# Mutating an antibody Fv against Aphanomyces arsenate reductase

Target, arsenate reductase from Aphanomyces (possibly a single domain of it): MPTATVYLNFGCGTCRKAHDLLTAYMADPTNPKLDLTIVEYVKTKLDVATIKSLLSLLFPEDPSPSPLLMMRTTSEEFRTLKLDALDPVADREALIEAMSVEPLLIARPIFVKDGRAIIARPHDRLYELLKADYTRDEPHPVDDYC

Starting Fv: VH: EVKLHQSGAELVNPGASVKISCKAPGYLFEFYPMEWVKQRPGHGLEWIGEILPVIDFINYNEKFKDKATFTADTSSNTAYMQLSSLTSDDSAVYYCAKHQFRYWGQGTTVTVSS VL: DIELTQSPSSMYASLGERVTITCKASQDVNDLVNWFQQKPGKSPKTLIYHSDILLDGVPSRFSGSGSGQDYSLIISSLEFEDMGIYYCLQLNSPPLTFGGGTKLELK

The two are predicted to dock like this:
């Protein structure tokens, strides 16, 4: 049974939509079986090693992806911690450390399957990893509801 | 048809505790939050909180965090809400709900008397 | 907390009439709005989830629409069994919150 992990925050509407999609997918007998692990990462926090792993899985073509690519840069937490003043290259480790201390900085949901990851915003991006022939005809808009 | 079955009506003394149960179909139980709701005339509907049994994740409405305690028993597909230190303000109908409020239990009336 | 304001709070309508009930959220709720009906002495019955998706077994005369902060429940042709109180609910951000209800009565 293929294993997958979703990192989500139930305080977030996009995460609630993603959760609903995944559970409906698992309940449909015509879909491949999925062994889903749910991580409510705001409660558990994510360590630096996990954040680095997710960053590399999210952007596999980039040998050194910016931590900002997986961060909620419009959030109150980002502003309060003054992270907009940091240089994303010189201060790379500081940005990663900030996510490990303040999990609300992390873009969500993050779905990991078969050595790939996506930020499921909007939530139907989950199909990029669940369906072999899934494509969207339009660019995914940035969604900052949470 | 999806059925959520709640425990029966409770008549309890002030200061006591009560534990309400809600049984769900097994396929809905582990991976969907169980929601809990309070309804009183003149106060509308109030969300008490939710529990996701598969990871024992609990989210209380701040208003109820010192009143309600959620537990879940996956072996019986039953979730529980305990209400503590009961007062007349706790007299209400309490509902469970599942699958992002698609399905509701039948309600449990709690009456707090002297 | 996200406030949901339903309009009207009560109304009278005739059989066969088109009925529209609105729900305005104090902020964008990402289409995560459910509509449910409650009859006296009964438990709630969900009609619409995620703004516009009709729950299985609900008559097709019910529909939902809206986005952002503004949502509507529509009954295309009122039937006698549709009397009751209708509520909206937002599921976007805890605490999850409910509208004040709309009481629908036969004229």
């Amino acid at each position: 049974m293929p294993t997958a992990t979703v990192y989500l925050n139930f305080g977030c509407g996009t995460c609630r939509k993603a959760h609903d999609l995944l559970t409906a997918y698992m309940a449909d007998p015509t879909n491949p079986k999925l062994d889903l692990t749910i991580v409510e990462y705001v409660k558990t926090k994510l360590d630096v090693a996990t954040i680095k792993s997710l960053l590399s899985l999210l952007f596999p073509e980039d040998p050194s992806p910016s931590p900002l690519l997986m961060m909620r840069t419009t959030s109150e937490e980002f502003r309060t911690l003054k992270l907009d003043a940091l240089d994303p290259v010189a201060d790379r480790e500081a940005l990663i450390e900030a996510m490990s201390v303040e999990p609300l900085l992390i873009a969500r949901p993050i779905f990991v399957k078969d050595g790939r990851a996506i930020i499921a915003r909007p939530h139907d991006r989950l199909y990029e990893l669940l369906k072999a022939d899934y494509t969207r005809d339009e660019p995914h808009p940035v969604d900052d509801y949470c | 048809e999806v059925k959520l079955h709640q425990s029966g009506a409770e008549l309890v003394n002030p200061g006591a505790s009560v534990k309400i149960s809600c049984k769900a179909p097994g396929y809905l139980f582990e991976f969907y939050p169980m929601e809990w709701v309070k309804q009183r005339p003149g106060h509308g509907l109030e969300w008490i909180g939710e529990i996701l049994p598969v990871i024992d994740f609990i989210n209380y409405n701040e208003k109820f965090k010192d009143k309600a305690t959620f537990t879940a028993d996956t072996s019986s597909n039953t979730a529980y809400m305990q209400l503590s230190s009961l007062t007349s303000d706790d007299s209400a109908v309490y509902y469970c709900a599942k699958h992002q409020f698609r399905y509701w239990g039948q309600g449990t009336t709690v009456t707090v008397s002297s | 907390d996200i406030e949901l304001t339903q309009s009207p709070s009560s109304m009278y309508a005739s059989l066969g009439e088109r009925v529209t009930i609105t729900c305005k959220a104090s902020q964008d709720v990402n289409d995560l709005v459910n509509w449910f009906q409650q009859k006296p002495g009964k438990s709630p019955k969900t009609l619409i989830y995620h703004s516009d998706i009709l729950l299985d077994g609900v008559p097709s005369r019910f529909s939902g629409s809206g986005s952002g902060q503004d949502y509507s429940l529509i009954i295309s042709s009122l039937e006698f069994e549709d009397m009751g109180i209708y509520y909206c609910l937002q599921l976007n951000s805890p605490p999850l919150t409910f509208g004040g209800g709309t009481k629908l009565e036969l004229k």

The site centred on a helical stretch of the target carrying Gly13, Arg16, Lys17, His19, Asp20, Thr23 and Met26. Around it lay strand residues Ile38 and Glu40 and loop residues Phe10, Gly11, Lys43 and Tyr145. In the starting design, the heavy chain covered the hydrophobic Phe10, Met26 and Ile38 and formed salt bridges with Arg16 and Asp20. The light chain met the target mainly around Gly13, Lys17 and Tyr145.

All structures and binding changes described here were computational predictions, not experimental observations. Residues are numbered sequentially along each chain. Each step mutated the incumbent, meaning the best design up to that point, and was compared with it.

## Step 1: Light-chain Leu32 to Ile

With light-chain Leu32 changed to Ile, the Fv was predicted to rank far below the incumbent as a binder. The leucine, in CDR-L1, had rested against target Gly13 and Lys17. The mutant could not be placed reliably on the target, so there were no new contacts to explain the drop. Isoleucine branches closer to the backbone and may have fitted poorly in this particular design, but that was only a guess. Leucine stayed.

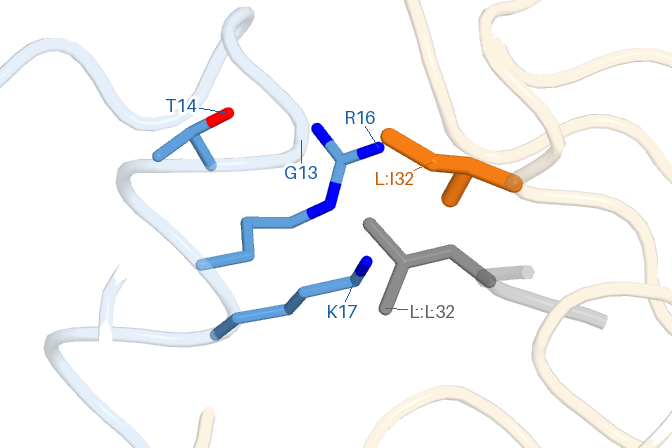
Light-chain Leu32 to Ile, with the old side chain in gray, the new one in orange, and target Gly13, Thr14, Arg16 and Lys17 in blue. Each close-up shows one of several predicted models, with close polar atoms joined by dashes; the description keeps to bonds found in a majority of the models.

## Step 2: Light-chain Leu91 to Ile

Under the light-chain Leu91 to Ile mutation, predicted binding to the target was better. This CDR-L3 residue had hydrogen-bonded through its backbone to target Arg16, whereas the isoleucine only grazed that arginine. Elsewhere, heavy-chain Tyr32 gained a hydrogen bond to the backbone of target Thr23. The local contacts did not account for the gain, so the new side chain may have acted indirectly, by adjusting how the binding loops sat together. The mutation was carried forward.

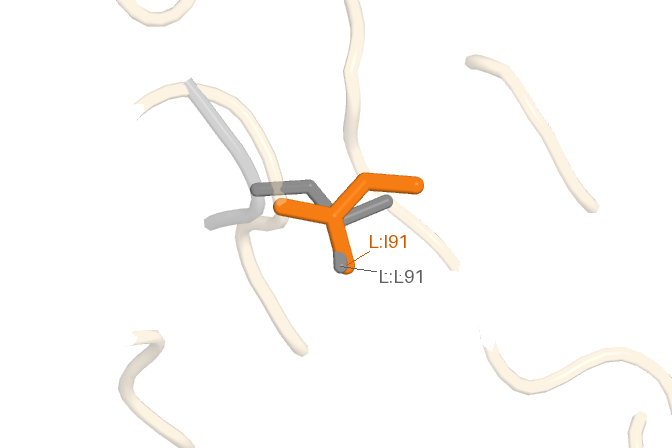
Light-chain Leu91 to Ile, with no target residue near enough to be drawn.

## Step 3: Heavy-chain Phe57 to Val

Heavy-chain Phe57 to Val sent computed binding sharply down against the incumbent. The phenyl ring, in CDR-H2, had lain against target Phe10, Glu40 and Lys43, and the valine variant yielded no trustworthy bound structure. A broad ring can cover both an aromatic neighbour and the hydrocarbon stems of charged side chains, a span that valine was probably too short to match. Phenylalanine was retained.

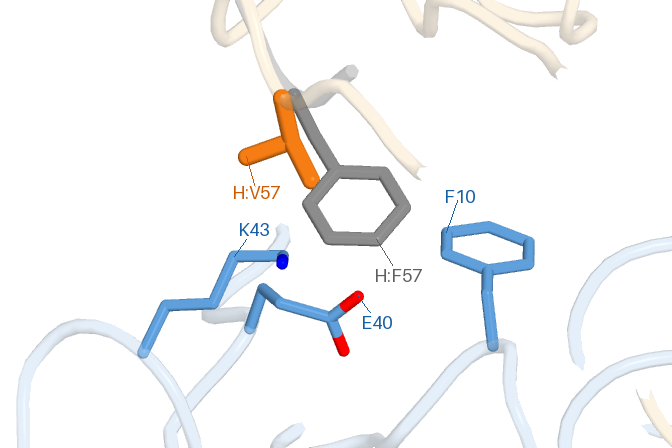
Heavy-chain Phe57 to Val beside target Phe10, Glu40 and Lys43.

## Step 4: Heavy-chain Gln100 to Tyr

With heavy-chain Gln100 changed to Tyr, the Fv ranked far above the incumbent in predicted binding. The glutamine, in CDR-H3, had hydrogen-bonded to the backbone of target Arg16 and touched Asp20. The tyrosine gave up that bond, packed along Arg16, His19 and Asp20, and formed a hydrogen bond to His19. Its rigid ring seemed to suit the helix face by covering more surface while still offering a polar group. This design became the incumbent.

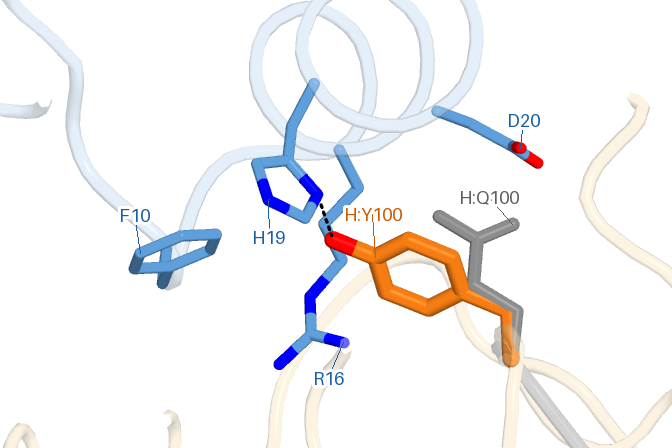
Heavy-chain Gln100 to Tyr among target Phe10, Arg16, His19 and Asp20.

## Step 5: Light-chain Ile91 to Gly

Under the light-chain Ile91 to Gly mutation, modelled binding was far worse. The isoleucine had only brushed target Arg16, and the glycine made no lasting contact, a difference too small to explain the result. Glycine removes the side chain and loosens the backbone, so the likelier cause was lost support within the Fv. That reading also fitted step 2, where the shape of this side chain mattered despite its limited contact with the target. Isoleucine stayed.

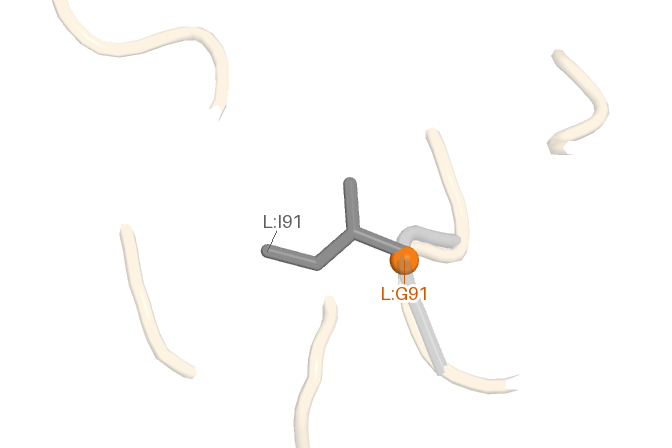
Light-chain Ile91 to Gly, with the old binder laid onto the new pose and no target residue near enough to be drawn.

## Step 6: Light-chain Asn30 to Tyr

Light-chain Asn30 to Tyr brought predicted binding steeply down from the incumbent. The asparagine, in CDR-L1, had hydrogen-bonded to target Lys17 through both backbone and side chain, and had leaned on Tyr145. The tyrosine kept only the backbone bond to Lys17, packed against target Asp144 and Tyr145, and bonded to the backbone of Tyr145. Meanwhile, light-chain Asp28 lost its hold on Tyr145.

The large ring may have crowded this edge of the interface, although the contacts alone did not establish which change was costly. The mutation was dropped.

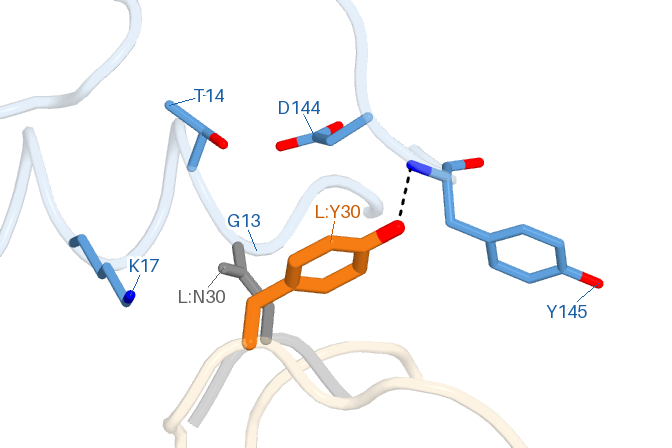
Light-chain Asn30 to Tyr near target Lys17, Asp144 and Tyr145.

## Step 7: Heavy-chain Pro33 to Phe

With heavy-chain Pro33 changed to Phe, the Fv was expected to rank above the incumbent as a binder. The proline, in CDR-H1, had touched only target His19, while the phenylalanine reached both His19 and Phe10. Earlier in the same loop, heavy-chain Tyr27 gained a hydrogen bond to the backbone of target Met26, and heavy-chain Leu28 settled against Met26 and Ala27.

The benefit plausibly came from packing a ring against two aromatic target residues, and perhaps also from freeing the loop of proline's backbone constraint. The mutation joined light-chain Ile91 and heavy-chain Tyr100 in the incumbent.

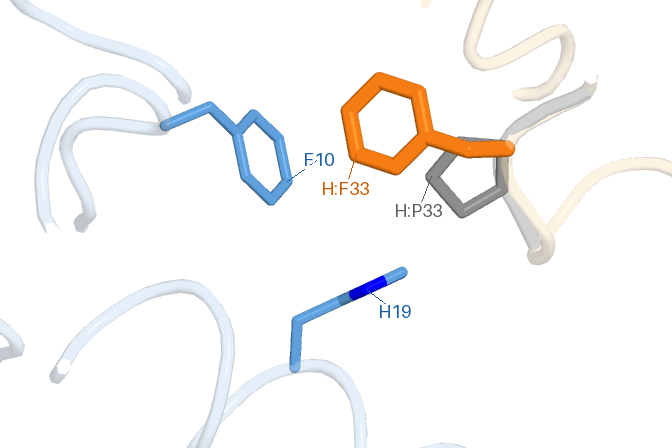
Heavy-chain Pro33 to Phe beside target Phe10 and His19.

## Step 8: Light-chain Asp28 to Leu

Under the light-chain Asp28 to Leu mutation, predicted binding was essentially unaffected. The aspartate, in CDR-L1, had both hydrogen-bonded to and packed against target Tyr145, and the leucine kept only the packing. The bond apparently added little, as often happens where water can satisfy the same groups. The incumbent was unchanged.

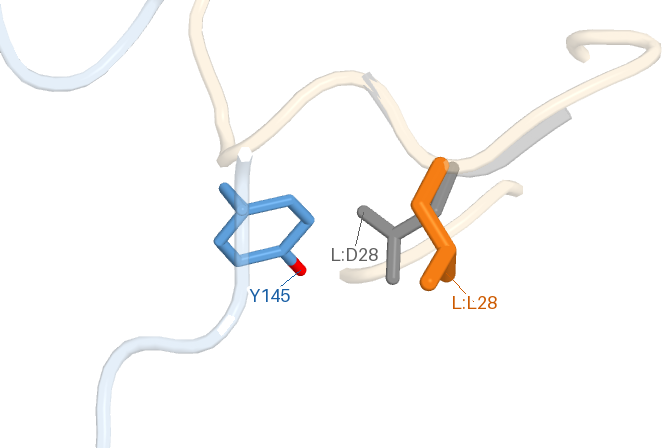
Light-chain Asp28 to Leu next to target Tyr145.

## Step 9: Light-chain Leu32 to Ile

Light-chain Leu32 to Ile, now made on the updated incumbent, left computed binding about flat. The isoleucine lay against target Gly13 and Lys17, just as the leucine had. The same mutation had fared very badly in step 1, so its effect depended on the rest of the design. The three mutations accepted since then may together have anchored the Fv well enough to tolerate a small change of shape. Leucine was kept.

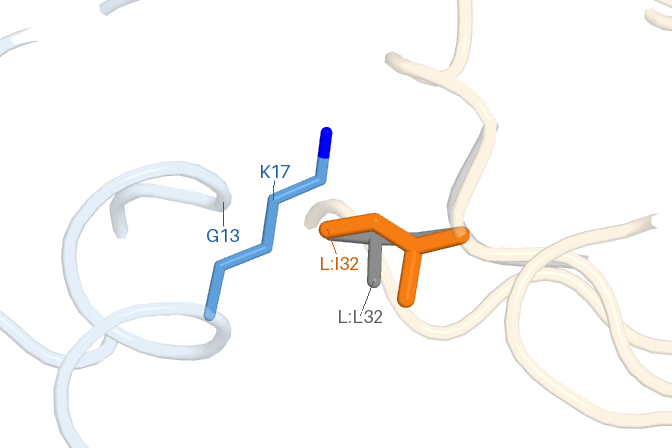
Light-chain Leu32 to Ile beside target Gly13 and Lys17.

## Step 10: Heavy-chain Tyr32 to Phe

With heavy-chain Tyr32 changed to Phe, the Fv was predicted to rank alongside the incumbent. Both rings packed against target Thr23 from CDR-H1. The tyrosine had hydrogen-bonded to Thr23 in earlier designs but no longer did so in the incumbent, which probably explained why its hydroxyl was dispensable. The mutation was not adopted.

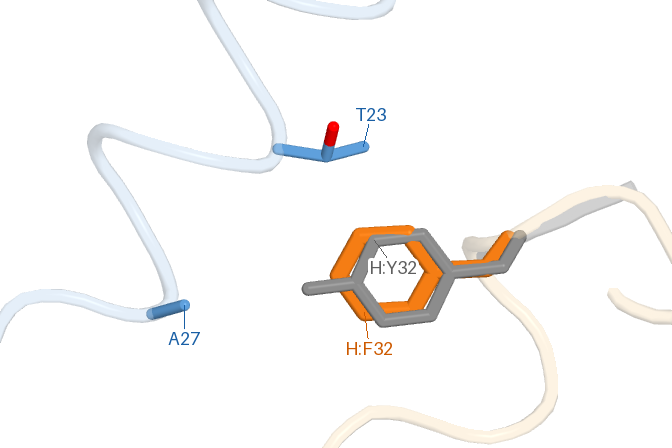
Heavy-chain Tyr32 to Phe near target Thr23 and Ala27.

## Step 11: Heavy-chain Leu52 to Ser

Under the heavy-chain Leu52 to Ser mutation, modelled binding was much worse. The leucine, in CDR-H2, had pressed against target Phe10, whereas the serine made no persistent contact. Heavy-chain Ile55 picked up a contact with Phe10, but CDR-H1 loosened: heavy-chain Tyr27 lost its bond to the backbone of target Met26 and its packing with Ala27, and heavy-chain Leu28 came away from Met26. A small polar residue probably left a gap in the hydrophobic cover over Phe10, with effects that spread to the neighbouring loop. Leucine stayed.

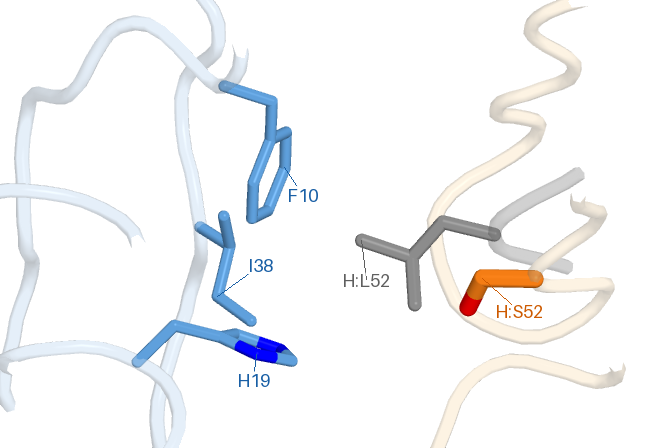
Heavy-chain Leu52 to Ser among target Phe10, His19 and Ile38.

## Step 12: Heavy-chain Phe57 to Tyr

Heavy-chain Phe57 to Tyr held predicted binding roughly level with the incumbent. The tyrosine preserved the packing against target Phe10 and Glu40, though not against Lys43. Set beside the valine result, this suggested that the aromatic ring was the important feature and that an added hydroxyl brought no net benefit. The incumbent kept phenylalanine.

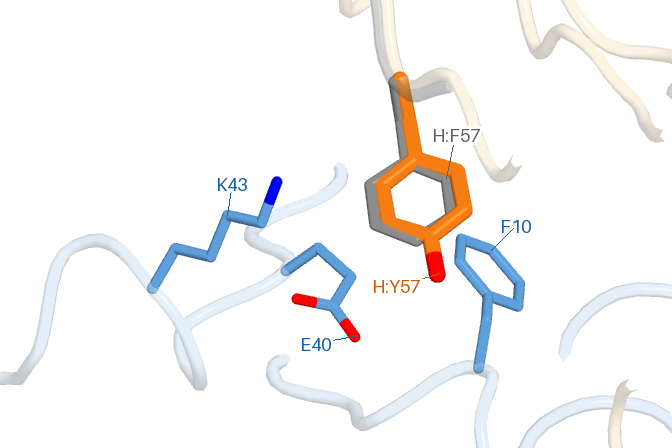
Heavy-chain Phe57 to Tyr beside target Phe10, Glu40 and Lys43.

## Step 13: Light-chain Asn30 to His

With light-chain Asn30 changed to His, the Fv was expected to bind about as well as the incumbent. The histidine kept the backbone bond to target Lys17 and the packing against Tyr145, but lacked the side-chain bond to Lys17. Light-chain Asp28 again lost its contacts with Tyr145, while light-chain Asn92 gained a hydrogen bond to that residue.

The same losses had accompanied tyrosine in step 6, so they were unlikely to explain that drop by themselves. Histidine's smaller ring, or the compensating bond, may have made the difference. Asparagine was retained.

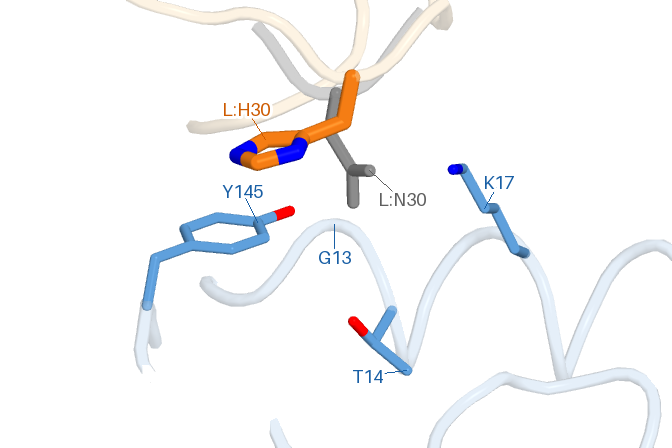
Light-chain Asn30 to His near target Gly13, Thr14, Lys17 and Tyr145.

## Step 14: Heavy-chain Leu28 to Gln

Under the heavy-chain Leu28 to Gln mutation, computed binding hardly changed. The glutamine, in CDR-H1, kept the leucine's packing against target Met26 and Ala27 and added hydrogen bonds to the backbone of Thr23 and Ala27. Those bonds may only have repaid the cost of stripping water from a flexible amide and fixing it in place. The mutation was not carried forward.

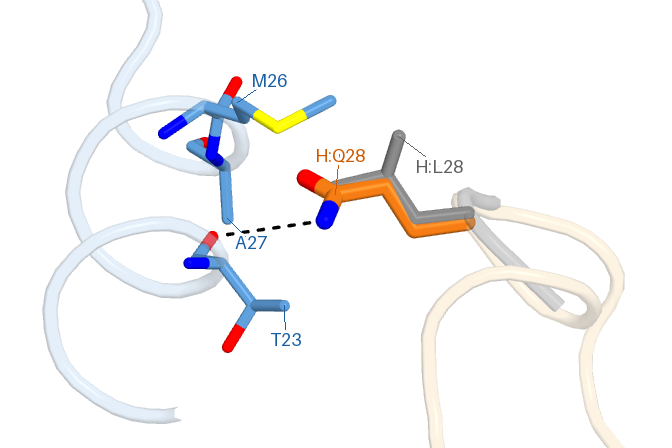
Heavy-chain Leu28 to Gln beside target Thr23, Met26 and Ala27.

## Step 15: Heavy-chain Ile55 to Trp

Heavy-chain Ile55 to Trp moved predicted binding down from the incumbent. The isoleucine, in CDR-H2, had packed against target Ile38. The tryptophan instead hydrogen-bonded to the backbone of Ile38 and rested on target Thr44. The indole was perhaps too large for the original hydrophobic contact, and its new interactions did not appear to make up for it. Isoleucine stayed.

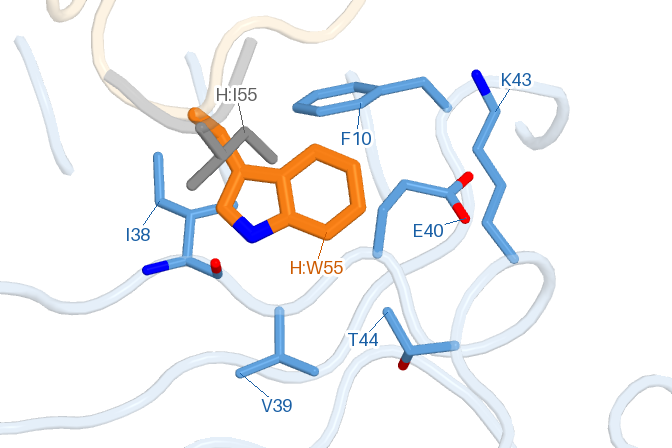
Heavy-chain Ile55 to Trp near target Phe10, Ile38, Glu40 and Thr44.

## Step 16: Heavy-chain Glu50 to Asn

With heavy-chain Glu50 changed to Asn, the Fv fell far below the incumbent in predicted binding. The glutamate, in CDR-H2, had formed a salt bridge with target Arg16. The shorter, neutral asparagine found no stable partner on the target, and light-chain His50 also lost its packing against target Asp20. Leaving a central arginine without its countercharge was the most plausible cause. Glutamate was kept.

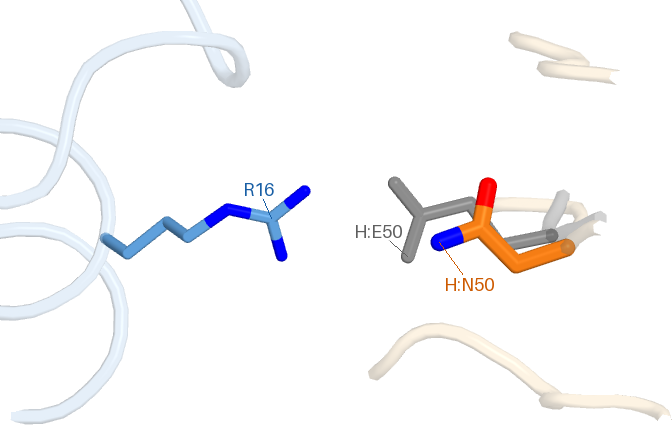
Heavy-chain Glu50 to Asn next to target Arg16.

## Light-chain Leu91 to Ile with heavy-chain Gln100 to Tyr and Pro33 to Phe

The best design overall was the incumbent established in step 7: VH: EVKLHQSGAELVNPGASVKISCKAPGYLFEFYFMEWVKQRPGHGLEWIGEILPVIDFINYNEKFKDKATFTADTSSNTAYMQLSSLTSDDSAVYYCAKHYFRYWGQGTTVTVSS VL: DIELTQSPSSMYASLGERVTITCKASQDVNDLVNWFQQKPGKSPKTLIYHSDILLDGVPSRFSGSGSGQDYSLIISSLEFEDMGIYYCLQINSPPLTFGGGTKLELK

With these three mutations, it was predicted to bind far better than the starting Fv, and its interface was modelled with confidence.

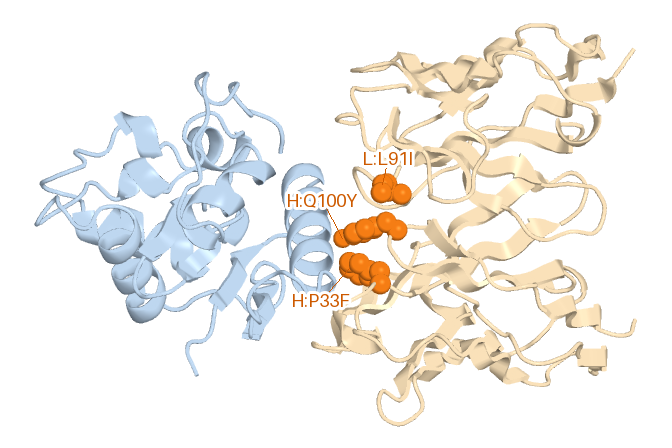
The whole final complex, with the target in pale blue, the Fv in pale orange and the side chains that differ from the start as orange spheres.

## What the target wanted from a binder

The predictions favored aromatic and hydrophobic cover around target Phe10 and His19. On the heavy chain, this meant tyrosine at 100, phenylalanine at 33, leucine at 52 and either phenylalanine or tyrosine at 57, with a compact aliphatic residue at 55 against target Ile38. They also favored an acidic heavy-chain residue 50 opposite target Arg16, and isoleucine at light-chain 91, probably as internal support. Heavy-chain Phe31 over target Met26 and Ile38, and heavy-chain His99 and Arg102 at target Asp20, featured in both the starting and final interfaces but were never tested.

The margins were more permissive. Leucine at light-chain 28, histidine at light-chain 30, glutamine at heavy-chain 28 and phenylalanine at heavy-chain 32 were tolerated without gain, while isoleucine at light-chain 32 was tolerated only in the improved design.

The predictions argued against shrinking heavy-chain 52 or 57, removing the side chain at light-chain 91, neutralising heavy-chain 50, or placing tyrosine at light-chain 30 or tryptophan at heavy-chain 55. Extra hydrogen bonds at the edges were a poor guide to improvement, and the predictions instead favored filling the centre of the site with well-fitting rings while preserving the salt bridge to target Arg16.